Engineer: What surface does this nanobody cover on its target, a thioredoxin family protein from Bacillaceae?
Target: MKQQLSYLILTSFLLTSGCWATEAVTNYPFENEEEQIITVLFSNNHTIQNESSFYDALLEFQQLYPDYDLPLTIVYEDERDIIQYFEITEFPTLLVIDGQTVELRIEGHHGKEDILNKLNSIVPQQM
Starting nanobody: QVQLQESGGGLVQPGGSLRLSCAASGLTSSIFFMGWFRQAPGKEREFVAMILVGGSSTDYADSVKGRFTISRDNGKNTVYLQMDSLKPEDTAVYYCAARETFGFGWKTRSVYDSWGQGTQVTVSS

Folding the sequences together gives this model.
Amino acid sequence: MKQQLSYLILTSFLLTSGCWATEAVTNYPFENEEEQIITVLFSNNHTIQNESSFYDALLEFQQLYPDYDLPLTIVYEDERDIIQYFEITEFPTLLVIDGQTVELRIEGHHGKEDILNKLNSIVPQQM
Amino acid sequence: QVQLQESGGGLVQPGGSLRLSCAASGLTSSIFFMGWFRQAPGKEREFVAMILVGGSSTDYADSVKGRFTISRDNGKNTVYLQMDSLKPEDTAVYYCAARETFGFGWKTRSVYDSWGQGTQVTVSS
């Protein structure tokens, strides 16, 4: 997806090189690589009281899959540019991002087991 | 700033029990994890147990699973370590620790921001 957009920009318009569509891609706020999966938790406070189901699910997921590398970043509500980029309207919100594609979006309050079931869906099925 | 104070250590015979307490004070609303580490003479400080503050998640070192239980009292910001079926190899200084960030790797001492002074546990006949 990222490569396809870059080729379209470079090959389609000599007159447009350098000023419009390429800069929209540079607004992606994270530095993960094309096949790297990352997890982002959007939070509006520094305590876990109203978000405990997400933290419990993430801890249980890591204990179930200790060899699965799923880096976690927490973004607080004062990071307005990142929040706007992903159109976050509720806290907490959990995203799983593969490359630059959002593969899982869990918005608002959920139970621990519901969150864990959704997280389990991103683990590659073996064989 | 978070301050931690351990209590409950002592001398006990093999097979006995002790209960350690860790009281947290200061800016305790920022704490995500509380845990216990221990250090025997001549060894590195090693992970014992962890609890997610405000949640239900716990974890234990393999060497203490089934014998030790971590728990907490939300009203007092106090974490407990119930130690049953104690063995001589459990002899160590036990340290309470607090982590003010959420993340994985909670068995690594360097991710913890605050530490208690330690309490001695001695298991000897």

Analyst: It covers a helix face bearing target Y55, D56, L58, L59, Q62 and Q63, plus nearby I48, L72 and I74. The binder's S56 and S57 hydrogen-bond to target D56, while its F32, F33, L52, F102, F104 and W106 supply nonpolar contact. Numbering runs sequentially along each chain. No binder here has been made or tested, so structures and outcomes alike are computed.

Engineer: Is F32I+S57D+F102Y predicted to improve on the start, our running best?

Analyst: No, it is a large step backward, with no reliable placement on the target. In the start, binder F32 rests against target Y55, and F102 sits among Y55, L58, L59, L72 and I74. A hydroxyl may suit that greasy patch poorly, and the new aspartate could repel target D56, but the effects cannot be separated.

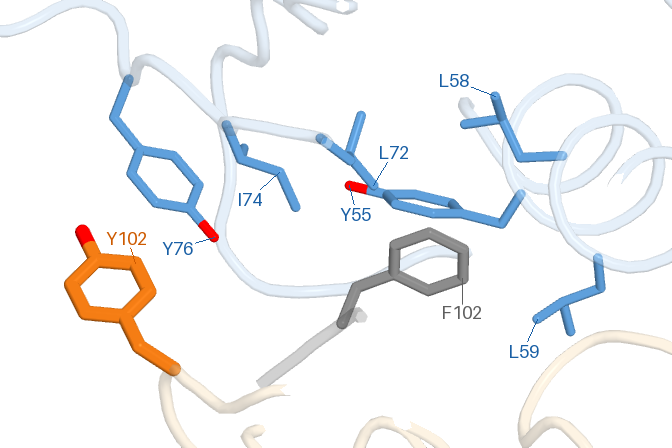
F102Y, laid onto the earlier pose near target Y55, L58, L59, L72 and I74, with the old side chain gray, the new orange and target residues blue. The close-ups each come from a single predicted structure, whose polar contacts are dashed; only those that persist from model to model count as bonds in the text.

Engineer: Should T58E be considered a downgrade?

Analyst: No, it is predicted to be a lateral move. Threonine and glutamate both only graze target Q63, so this CDR2 position probably contributes little. It is not kept.

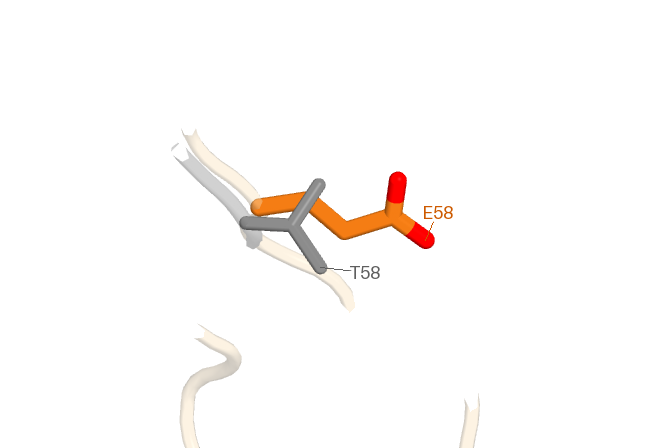
T58E, with no target residue close enough to draw.

Engineer: Is F33L affinity-enhancing, affinity-reducing or neutral?

Analyst: Neutral, as modelled, and F33 stays. Its CDR1 ring leans on target L59, which leucine only brushes, and binder F104 also loses L59. Somewhat looser packing here seems tolerable.

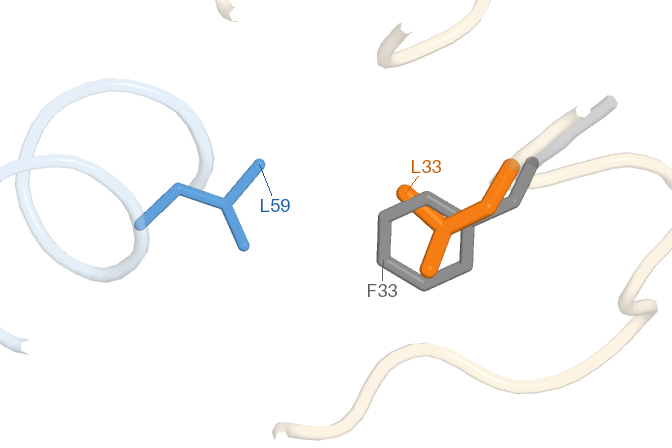
F33L beside target L59.

Engineer: Is S57D alone a stronger binder?

Analyst: No, it is predicted to be far weaker, with no dependable pose. The serine hydrogen-bonds to target D56 and touches L59. Aspartate would bring a negative charge up to D56, with target E60 nearby, so repulsion is the likely cause. This substitution could by itself account for the first mutant's result.

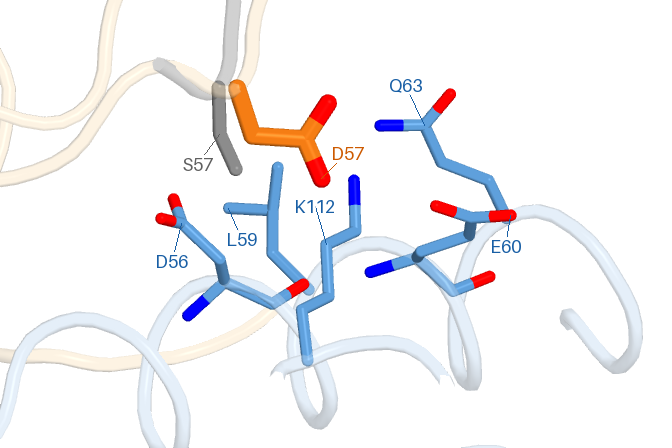
S57D near target D56, L59, E60, Q63 and K112.

Engineer: Where does G54L+K107R+V111K stand relative to the running best?

Analyst: Level with it in the predictions, so it is set aside. Binder G54 skims target I48 and S52, whereas leucine reaches Y55. However, the pose shifts, binder S57 loses target L59, and F104 loses L58 and L59, so gain and loss may cancel. Positions 107 and 111 have no lasting target contact either way.

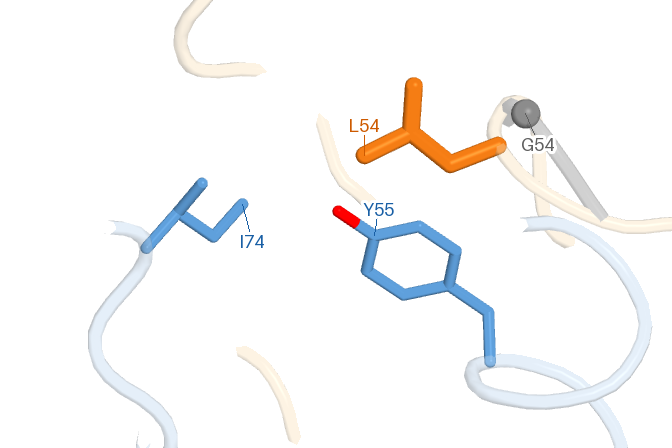
G54L near target Y55 and I74, with the old binder laid onto the new pose.

Engineer: Is F32N+S57I+W106D predicted to be an improvement?

Analyst: No, it is a major step backward, without a trustworthy pose. It removes the binder rings lying against target Y55 and against L59, Q62 and Q63, putting small polar groups in their place. It also takes away the hydroxyl facing target D56. Any of these could be responsible.

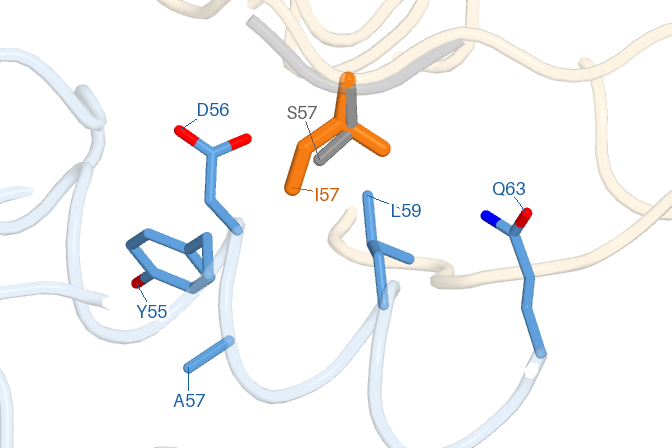
S57I, laid onto the earlier pose near target Y55, D56, L59 and Q63.

Engineer: Would S30T+L52R+F102I be a downgrade?

Analyst: Yes, a steep predicted downgrade, and its placement is uncertain. Binder S30 has no stable contact, but L52 nestles among target I48, Y55, D56 and L59. Arginine may be too long and polar there, even with an acid nearby, and isoleucine may underfill the space of binder F102. Neither idea is isolated.

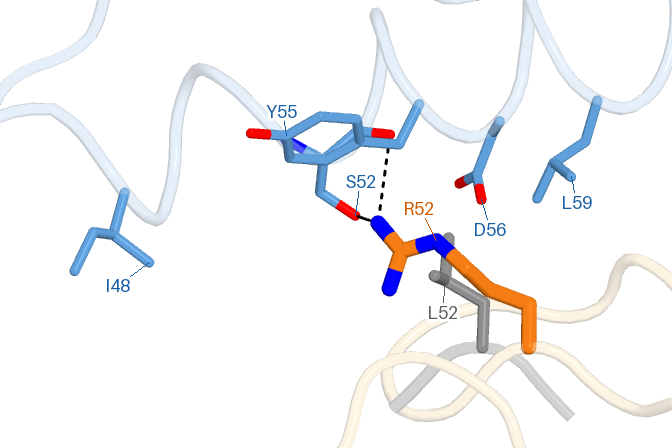
L52R among target I48, S52, Y55, D56 and L59.

Engineer: How would you classify L52R+G55K+S57Y?

Analyst: As strongly affinity-reducing in the prediction, with no convincing pose. Binder G55 lies just within reach of target I48, S52 and D56, between the contacts of L52 and S57. Enlarging all these side chains plausibly crowds CDR2 off the helix.

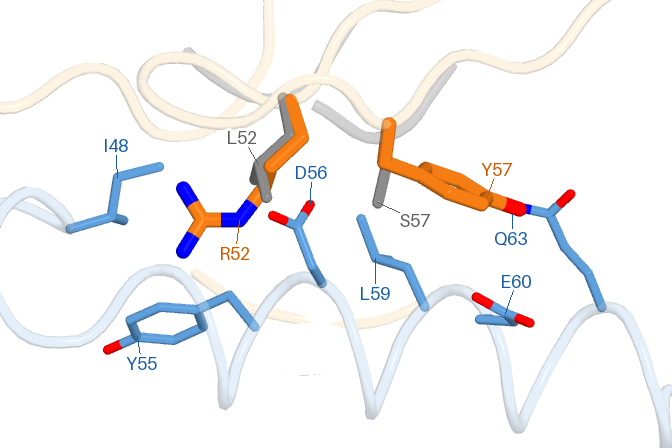
S57Y and L52R, laid onto the earlier pose near target I48, Y55, D56, L59 and E60.

Engineer: Does L52Y+V53I+G54S bind more strongly?

Analyst: No, it is expected to bind much more weakly, and no pose is secure. Binder V53 and G54 have only glancing contact around target I48, so I suspect tyrosine overfills the site of L52. Losing glycine's flexibility could also matter.

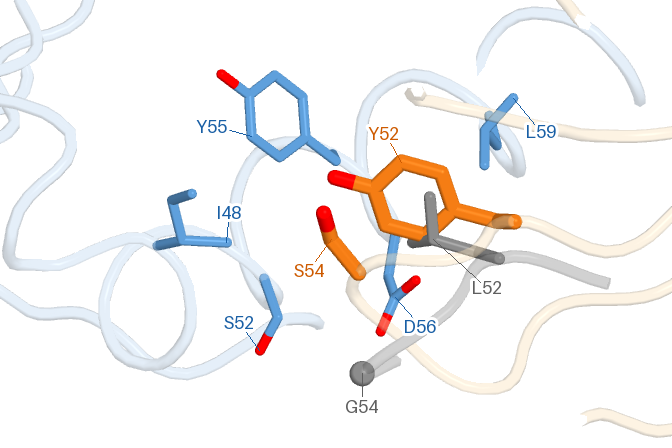
L52Y and G54S near target I48, S52, Y55, D56 and L59.

Engineer: Where does F33V stand against the running best?

Analyst: Far behind in the prediction, with no credible placement. Leucine is tolerated here despite little contact with target L59, so losing that contact is an incomplete explanation. Valine, shorter and branched near the backbone, may fail to support the neighboring binder loops.

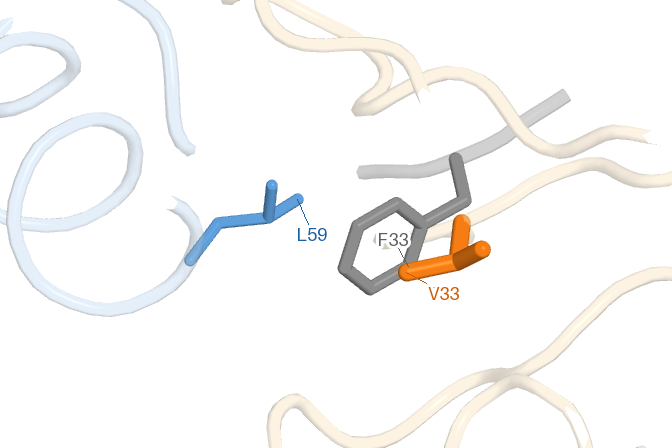
F33V beside target L59.

Engineer: Is V53L+S56D+S57A a predicted improvement?

Analyst: No, it is a step backward. Binder positions 56 and 57 keep their backbone hydrogen bonds to target D56 but lose those from their side chains, and the new aspartate sits close to that like charge. This probably outweighs alanine's contact with target D56 and L59 and a new hydrogen bond from binder D59 to target Q63. Binder L53 also drifts off target I48, and F104 off L59.

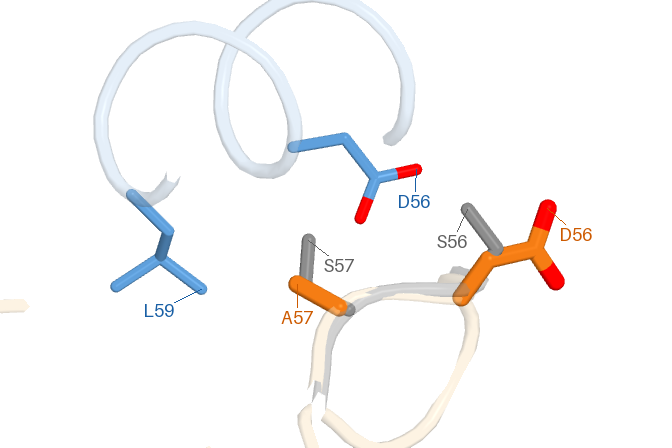
S57A and S56D beside target D56 and L59.

Engineer: Should F104M count as a downgrade?

Analyst: No, it is a predicted upgrade and becomes the running best. The CDR3 phenylalanine contacts target L58, L59 and Q62, while methionine lies along Q62 and Q63, and the pose shifts. Binder S29 gains a backbone hydrogen bond to target Y76, F32 reaches L72, and F102 trades Y55 for Q62. Binder L52 loses target D56, and S57 loses L59. A flexible chain may let the binder settle better, though these mixed changes give no clear explanation.

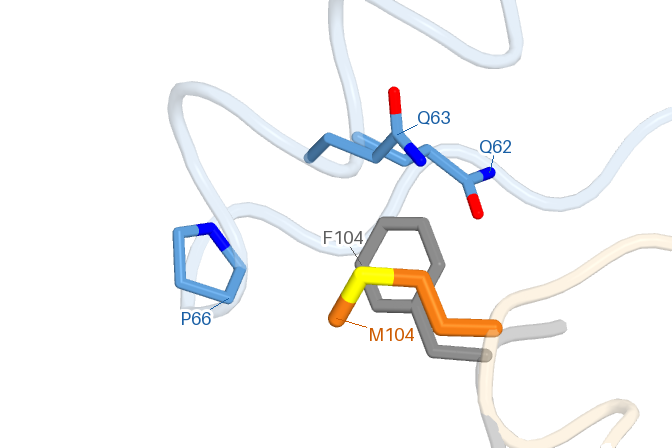
F104M near target Q62, Q63 and P66, with the old binder laid onto the new pose.

Engineer: On that background, how would you classify S57T+T58E+M104L?

Analyst: Affinity-enhancing, by prediction, and all are carried forward. Binder T57 keeps the hydrogen bonds to target D56 and restores contact with L59, plausibly through its added methyl. Binder L104 meets target Q62 and Q63 as methionine does, and position 58 stays clear of the target. Threonine is an appealing explanation, but no mutant isolates it.

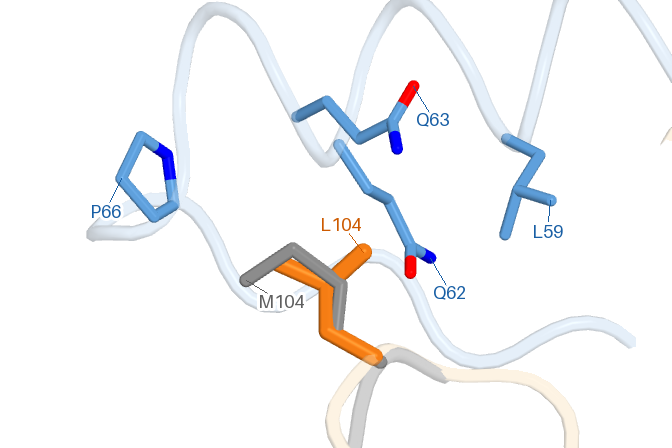
M104L near target L59, Q62, Q63 and P66.

Engineer: Is R99A+G105K+R109E a stronger binder?

Analyst: Yes, it is predicted to be stronger and becomes the running best. Where glycine has no persistent contact, binder K105 forms a salt bridge with target D69. Positions 99 and 109 stay off the target before and after. The pose shifts: binder D59 and the E58 backbone hydrogen-bond to target Q63, F32 exchanges L72 and I74 for I48, and S29 releases Y76. The charge pairing probably helps, although the other substitutions may contribute indirectly.

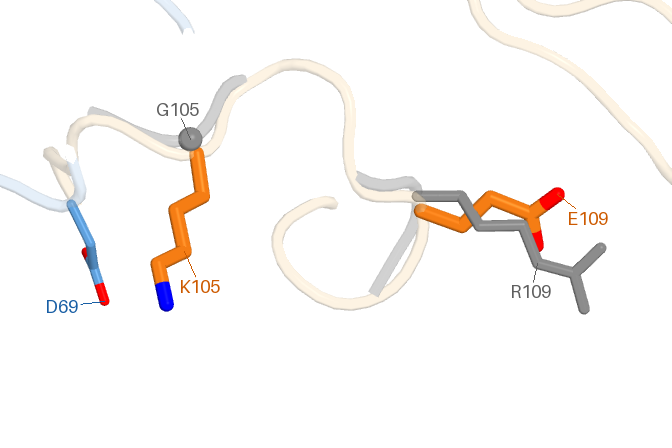
G105K and R109E with target D69, the old binder laid onto the new pose.

Engineer: Where does V53L+S56D+T57A stand relative to that running best?

Analyst: Far behind, as computed, and it is dropped. The backbone hydrogen bonds to target D56 survive, but again the hydroxyls vanish and an aspartate faces that acid, the likely cost. Binder L53, like valine, only grazes target I48. Binder M50 and D59 gain packing against target L59 and Q63 respectively, while F33 loses L59 and L104 loses L70.

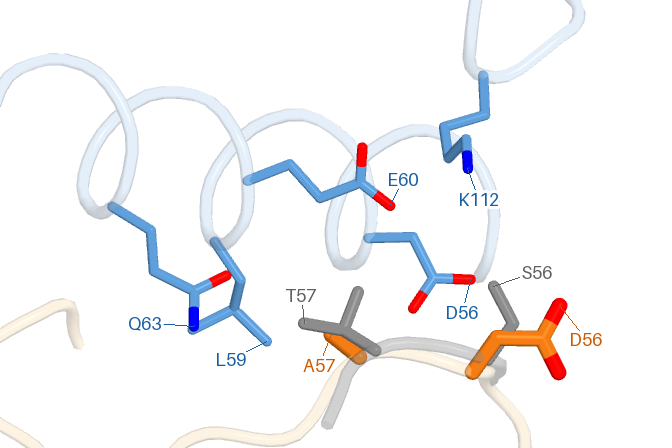
T57A and S56D near target D56, L59, E60, Q63 and K112.

Engineer: Which design comes out best overall?

Analyst: The one carrying S57T+T58E+R99A+F104L+G105K+R109E, predicted to bind far better than the start, with a confidently modelled interface.
Final nanobody: QVQLQESGGGLVQPGGSLRLSCAASGLTSSIFFMGWFRQAPGKEREFVAMILVGGSTEDYADSVKGRFTISRDNGKNTVYLQMDSLKPEDTAVYYCAAAETFGLKWKTESVYDSWGQGTQVTVSS

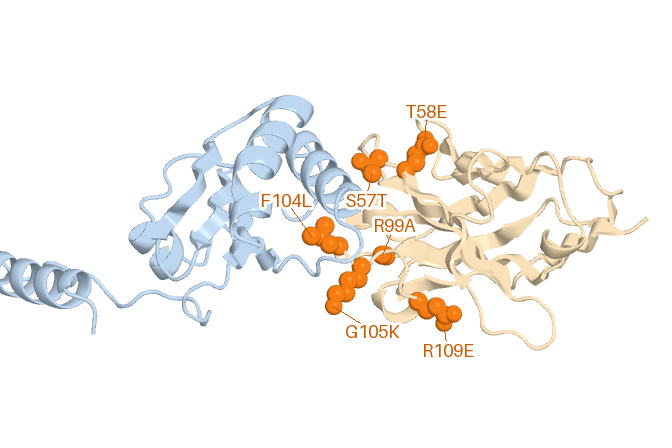
The final complex, with the target pale blue, the binder pale orange and side chains that differ from the start as orange spheres.

Engineer: What does this target want from a binder?

Analyst: The predictions favor nonpolar cover for the patch around target Y55 and L59. Binder L52, F102 and W106 provide it, supported by F32 and F33, though only mixed mutants probe these positions apart from 33, where leucine also serves. At binder 104 they favor a non-aromatic hydrophobic chain, with the final leucine reaching target L58, L59, Q62, L70 and L72.

They also favor small hydroxyl side chains at binder 56 and 57 facing target D56 and, more tentatively, lysine at 105 opposite target D69 and hydrogen bonds from binder 58 and 59 to target Q63. They argue against acids beside target D56, valine at binder 33 and, less certainly, bulky replacements at binder 52 and 57.